Q: How does an antibody grip a surface where exposed aromatic and methionine side chains lie among basic residues and polar loops? That is the problem posed by this target, a DUF5067 domain-containing protein from Eubacteriales.

Target sequence: MNKMKILVTFANVWKMDTGNSGMTLNYFMFGENGELMNPEQNLSGGAVGQQRAKCSVPENMRNKITWVPGIYDATMSMKVGSDGKPVLTVEDLAFVGKASIRMEVGK

Starting antibody Fv: VH: QITLKESGPTLVKPTQTLTLTCTFSGFLISTSYFTYSWIRQPPGKALEWLASIDFDDNQYYNPSLKSRLTVTKDTSKNQVVLTMTNMDPVDTATYYCARDINFYFDYWGQGTLVTVSS VL: DIQMTQSPSSLSTSVGDRVTITCRASQDIQDDVAWYQQKPGKAPKLLIYDAYSLRSGVASRFSGSGSGTDFTFTISSLQPEDVATYFCQQDFPPPWTFGQGTKLEIK

A: It has to cover the greasy patches while offering partners to polar groups that lose their water. All structures and binding effects here are computed predictions, not laboratory measurements. HC and LC mark the antibody's heavy and light chains, residues without either label belong to the target, and numbering is sequential along each chain.

Q: In CDR-L2, LC S53 hydrogen-bonds to target Q51, and in CDR-L3, LC P93 rests against W14. Does LC S53N + LC P93V give the target a stronger partner?

A: Yes, a stronger one is predicted, and it becomes the working design. LC N53 keeps the Q51 bond, lies against Q41 and N42, and hydrogen-bonds to the N42 backbone. LC V93 still meets W14. The amide's longer reach plausibly helps, but neither mutation is tested alone.

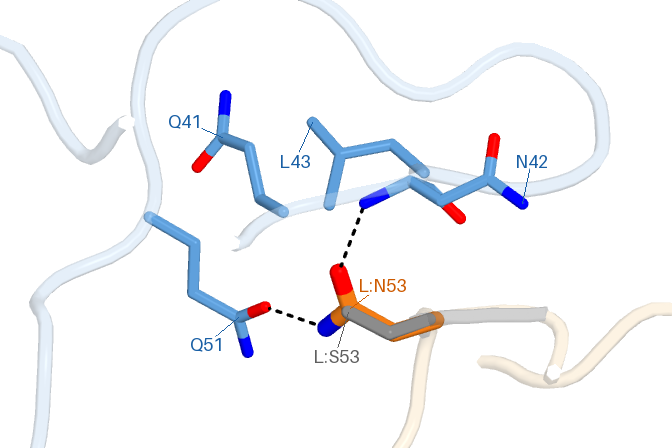
LC S53N near target Q41, N42, L43 and Q51, with the old side chain gray, the new one orange and target residues blue. Throughout, dashed lines are the polar contacts of just the one model drawn; the text counts only contacts that most of the models share.

Q: HC Y60 in CDR-H2 touches N20, and LC D31 in CDR-L1 hydrogen-bonds to Q51. What's the verdict on HC Y60F + LC D31Y?

A: Unfavourable, with weaker predicted binding. HC F60 touches both M16 and N20, but LC Y31 only grazes R52, and LC Q30 loses its hydrogen bond to N26. The lost polar contacts may outweigh the added packing.

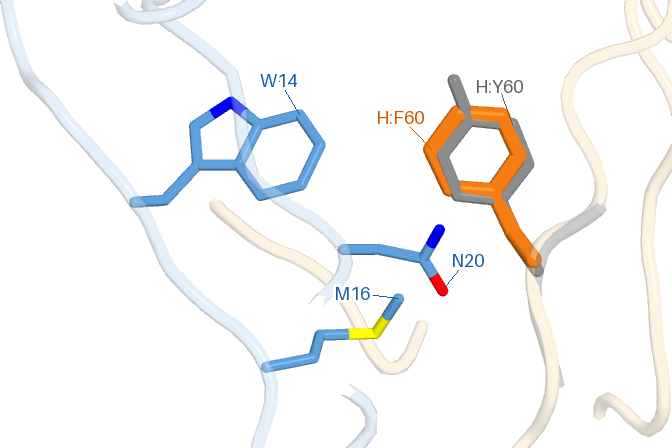
HC Y60F with target W14, M16 and N20.

Q: From those same N20 and Q51 contacts, does the HC Y60F + LC D31N variant lose affinity?

A: Yes, modelled affinity falls. HC F60 again adds M16, while LC N31 gives up Q51 and hardly reaches R52. Keeping aspartate's size does not rescue the pair, so the cost could lie in the missing charge, the missing tyrosine hydroxyl, or both.

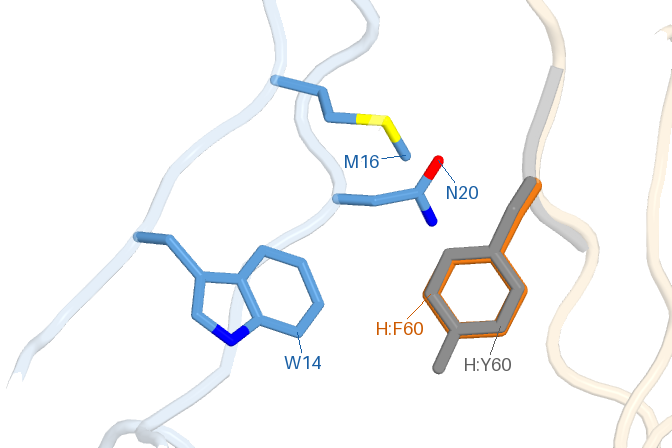
HC Y60F beside target W14, M16 and N20.

Q: LC D50 in CDR-L2 forms salt bridges with R52 and K54 and a backbone hydrogen bond to Q51. Does LC D50E make a stronger partner than the working design?

A: No, a weaker one is predicted. Glutamate keeps those contacts, but the backbone pairing of LC Y52 with S44 disappears, as does a hydrogen bond from HC Y107 to D83. Fitting in the extra methylene may shift the interface.

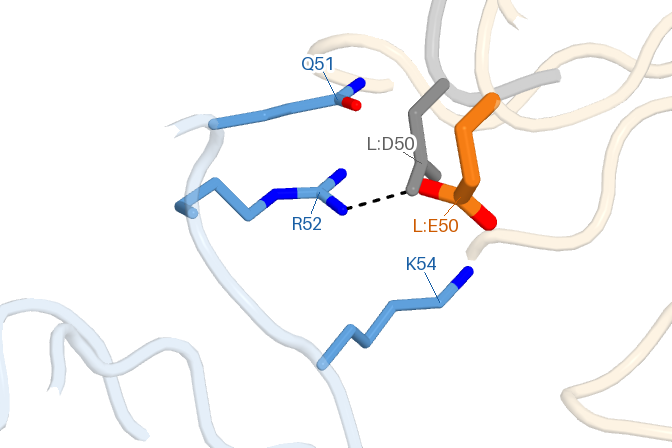
LC D50E with target Q51, R52 and K54.

Q: HC F103 in CDR-H3 sits against S56, and LC P95 in CDR-L3 skims M16. What's the verdict on HC F103W + LC P95M?

A: Favourable: predicted binding improves, and both mutations join the working design. HC W103 keeps S56 and reaches W14, while LC M95 still only skims M16. LC D31 trades its Q51 bond for the R52 salt bridge, which LC D50 gives up. The larger indole is a plausible source of the gain, though its effect is not isolated.

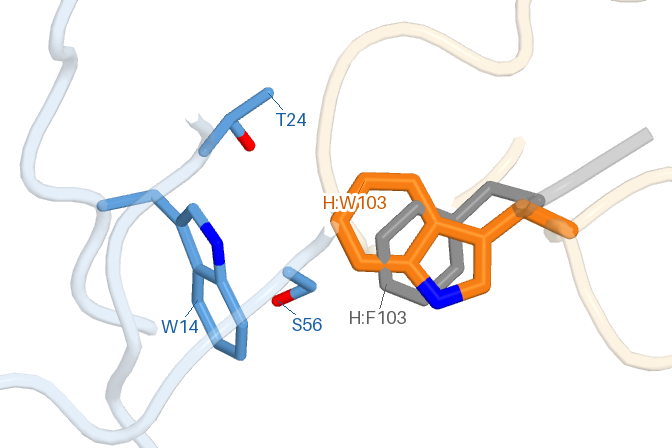
HC F103W with target W14, T24 and S56.

Q: In this working design, LC N53 hydrogen-bonds to Q51. Does LC N53H lose affinity?

A: Yes, computed affinity drops. Histidine keeps that bond and also presses against Q51, so the contacts do not explain the loss.

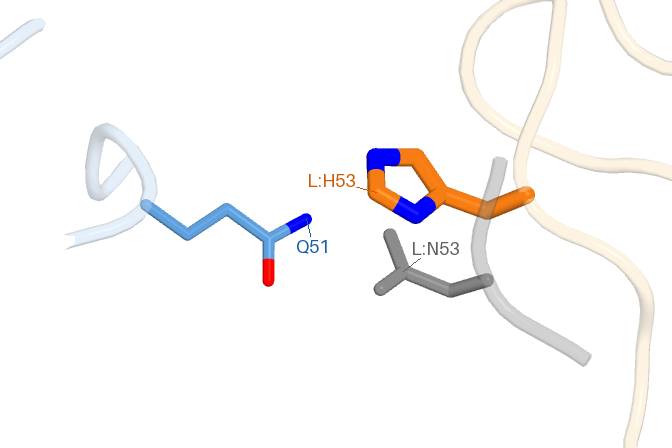
LC N53H with target Q51.

Q: LC Q30 in CDR-L1 lies against F10 and hydrogen-bonds to N26. Does LC Q30S give the target a stronger partner?

A: No, a far weaker one is predicted. Serine loses F10 and only brushes N26. It is probably too short to do either of glutamine's jobs, covering the ring or delivering a polar group to N26.

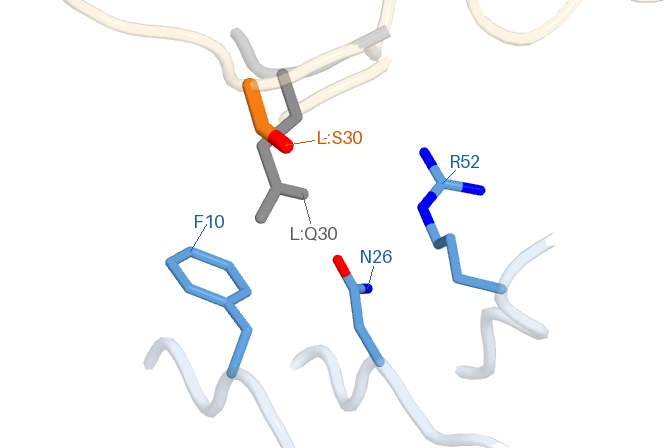
LC Q30S with target F10, N26 and R52.

Q: In CDR-H2, HC F55 grazes K79 and HC Y60 touches N20. What's the verdict on HC F55H + HC Y60R?

A: Very unfavourable, with much weaker predicted binding. The complex cannot be modelled reliably, so there are no new contacts to interpret and neither mutation can be singled out.

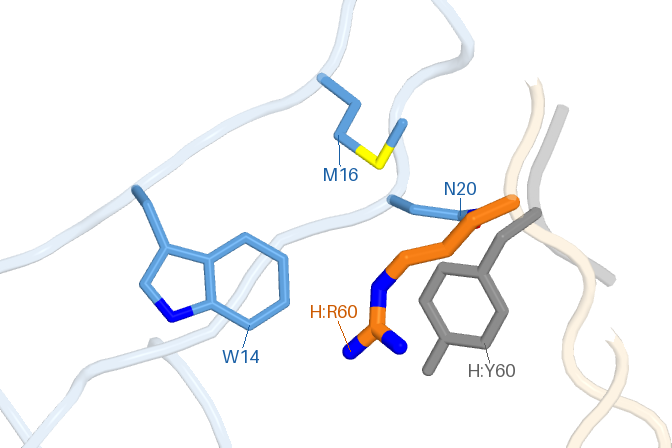
HC Y60R with target W14, M16 and N20.

Q: HC D106 in CDR-H3 touches and hydrogen-bonds to S82, while LC V93 meets W14. Does HC D106I + LC V93Y lose affinity?

A: Yes, a large loss is predicted, and the binding geometry is uncertain. Isoleucine's side chain cannot hydrogen-bond and tyrosine might crowd W14, but both explanations are conjecture.

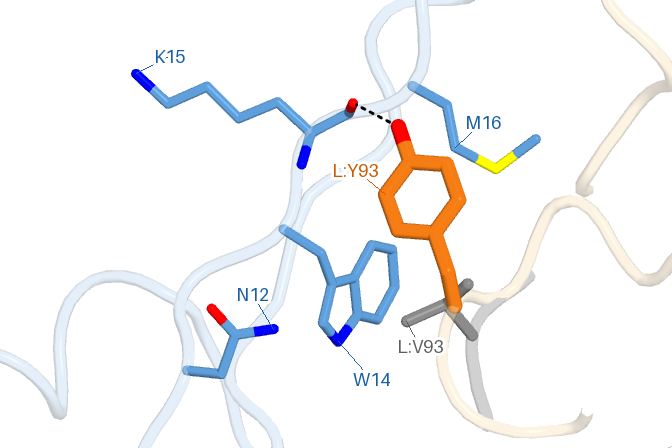
LC V93Y with target N12, W14, K15 and M16.

Q: LC D50 now pairs with K54, and LC P94 in CDR-L3 nestles against W14 and M16. Does LC D50Q + LC P94F make a stronger partner?

A: No, a much weaker one is predicted, with no dependable placement on the target. Phenylalanine may not fit where the compact, rigid proline sits, and glutamine may share glutamate's problem of length.

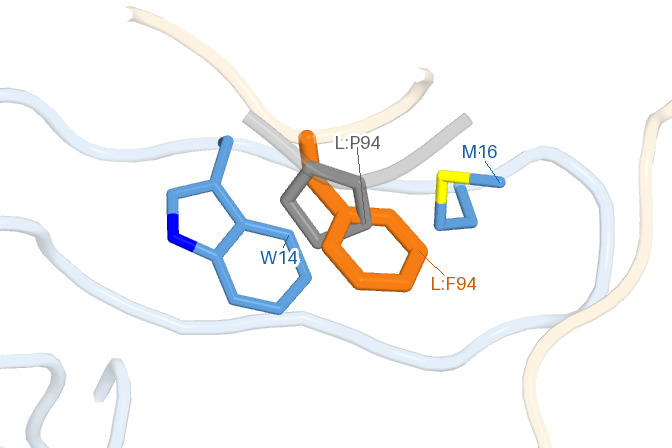
LC P94F with target W14 and M16.

Q: What's the verdict on LC D50N alone, which neutralises that partner of K54?

A: Neutral. Predicted binding is about the same, and the working design keeps aspartate. LC N50 loses the salt bridge and makes only glancing contact with Q51. Since glutamate keeps the charge yet fares worse, size seems to matter more than charge here.

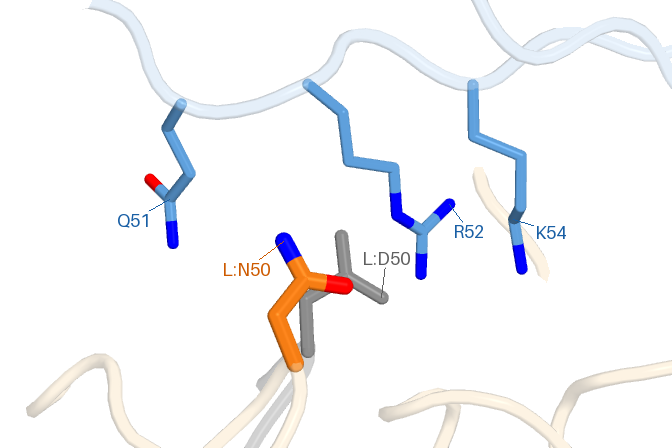
LC D50N with target Q51, R52 and K54.

Q: LC D31 currently forms a salt bridge with R52. Does LC D31Y by itself lose affinity?

A: Yes, modelled affinity is lost. Tyrosine scarcely touches R52, and although LC D50 picks up that salt bridge, it apparently does not compensate. A small acid seems better suited beside Q51 and R52, consistent with both earlier variants here.

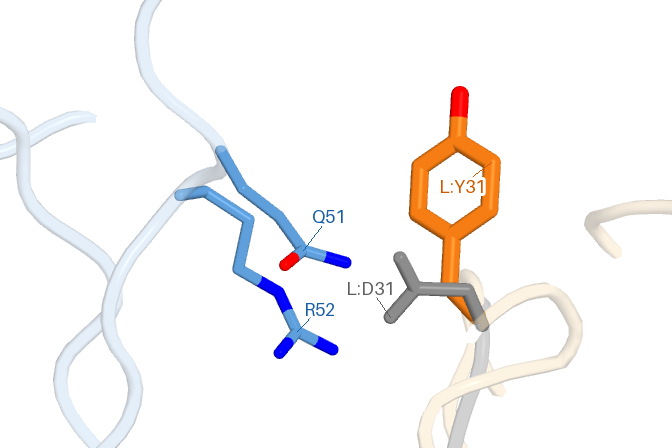
LC D31Y with target Q51 and R52.

Q: HC F34 in CDR-H1 leans on G81. Does HC F34G give the target a stronger partner?

A: Yes, a stronger one is predicted, and the mutation is carried forward. Glycine makes no lasting contact, and HC D106 loses its S82 hydrogen bond, but HC I2 now meets S82 and D83, and HC F27 meets S82. Removing the ring may let this target loop settle against other parts of the heavy chain.

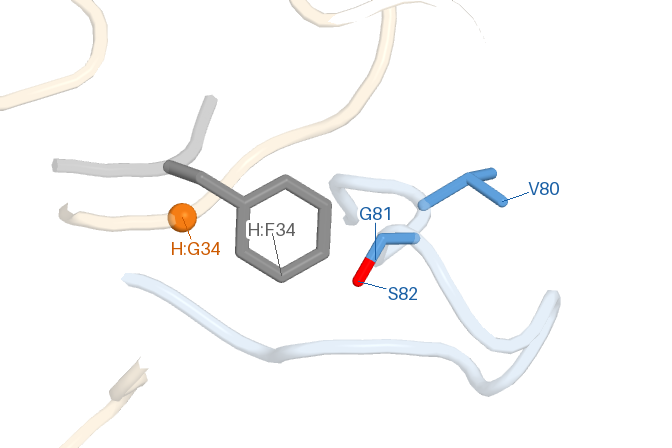
HC F34G with target V80, G81 and S82.

Q: HC W103 lies against W14 and S56. LC N53 touches N42 and hydrogen-bonds to its backbone and to Q51. What's the verdict on HC W103Y + LC N53T?

A: Unfavourable, with weaker computed binding. HC Y103 hydrogen-bonds to W14, T24 and S56 but no longer packs against W14. LC T53 keeps Q51 and loses N42. New hydrogen bonds must repay the cost of shedding water, so they may not make up for what is lost.

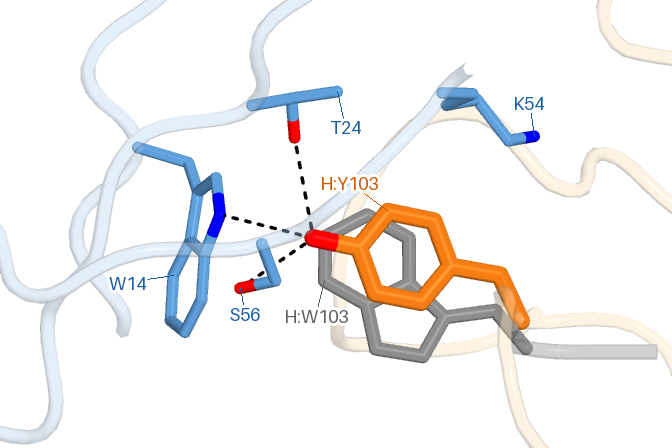
HC W103Y with target W14, T24, K54 and S56.

Q: HC F27 in CDR-H1 contacts S82, and HC Y60 still touches N20. Does HC F27W + HC Y60G lose affinity?

A: Yes, predicted affinity falls sharply, and no trustworthy arrangement of the complex emerges. Glycine might loosen CDR-H2, or tryptophan might crowd S82, but the two effects cannot be separated.

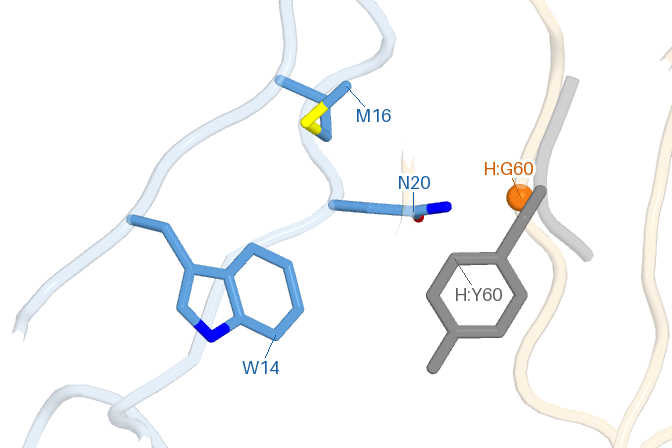
HC Y60G with target W14, M16 and N20.

Q: With HC W103 on W14 and S56, and LC N53 bridging N42 and Q51, does HC W103L + LC N53V make a stronger partner?

A: No, a far weaker one is predicted. HC L103 has no stable contact with the target, and LC V53 touches Q51 without a hydrogen bond. The salt bridge from HC R99 to D83 also goes, as does the bond from LC Q30 to N26. These aliphatic side chains probably lack the indole's reach and the amide's polarity.

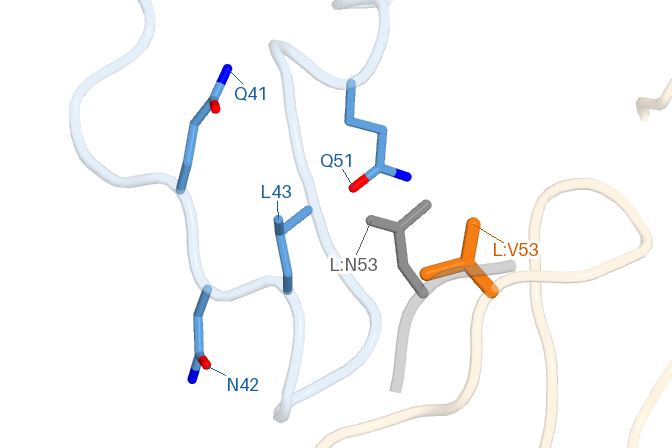
LC N53V with target Q41, N42, L43 and Q51.

Q: HC F27 rests on S82, and HC I101 in CDR-H3 on V87. What's the verdict on HC F27L + HC I101F?

A: Unfavourable: binding is expected to weaken. Both new residues keep those partners, but HC Y33 loses V87, and HC R99 and HC Y107 lose D83. The altered shapes may displace their neighbours.

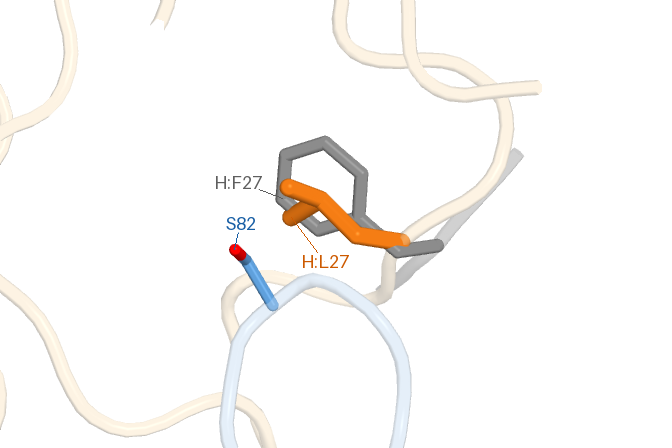
HC F27L with target S82.

Q: Which design comes out best overall?

A: The one carrying HC F34G + HC F103W + LC S53N + LC P93V + LC P95M. It is predicted to bind far better than the starting Fv, and its interface is modelled with confidence.

Final sequence: VH: QITLKESGPTLVKPTQTLTLTCTFSGFLISTSYGTYSWIRQPPGKALEWLASIDFDDNQYYNPSLKSRLTVTKDTSKNQVVLTMTNMDPVDTATYYCARDINWYFDYWGQGTLVTVSS VL: DIQMTQSPSSLSTSVGDRVTITCRASQDIQDDVAWYQQKPGKAPKLLIYDAYNLRSGVASRFSGSGSGTDFTFTISSLQPEDVATYFCQQDFVPMWTFGQGTKLEIK

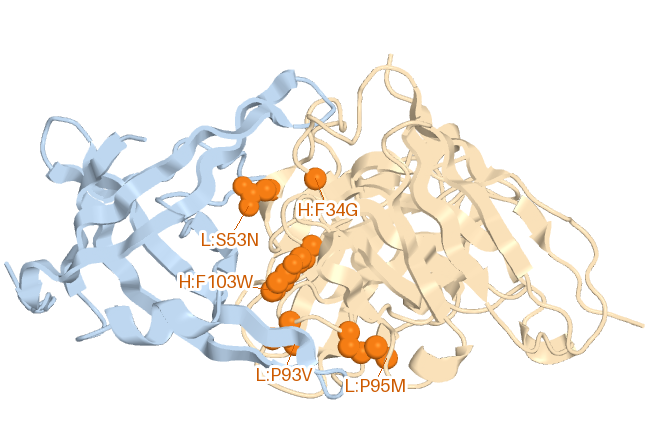
The whole final complex, with the target pale blue, the binder pale orange and side chains that differ from the start as orange spheres.

Q: So what does this target want from a binder?

A: On the hydrophobic patch, the predictions favour a large aromatic, HC W103, against W14 and S56, with compact LC V93 on W14 and LC P94 on W14 and M16. They also favour LC N53, an amide spanning N42 and Q51, and retaining HC Y60 beside N20. Most of that evidence comes from paired mutations, so individual credit is uncertain.

Single mutations give clearer guidance. The predictions favour a long amide at LC Q30 to reach F10 and N26, a small acid at LC D31, and a short side chain, acid or amide, at LC position 50. LC D32 and LC D91 also pair with K54, though neither is varied. Glycine is preferred to phenylalanine at HC position 34, with HC I2, HC F27, HC R99 and HC Y107 gathered around the loop bearing S82 and D83.

The predictions argue against shortening LC Q30, lengthening LC D50, putting rings at LC positions 31 and 53, or exchanging HC W103 and LC N53 together for smaller residues. Across this site, they favour side chains of suitable length and shape over added bulk or extra hydrogen bonds alone.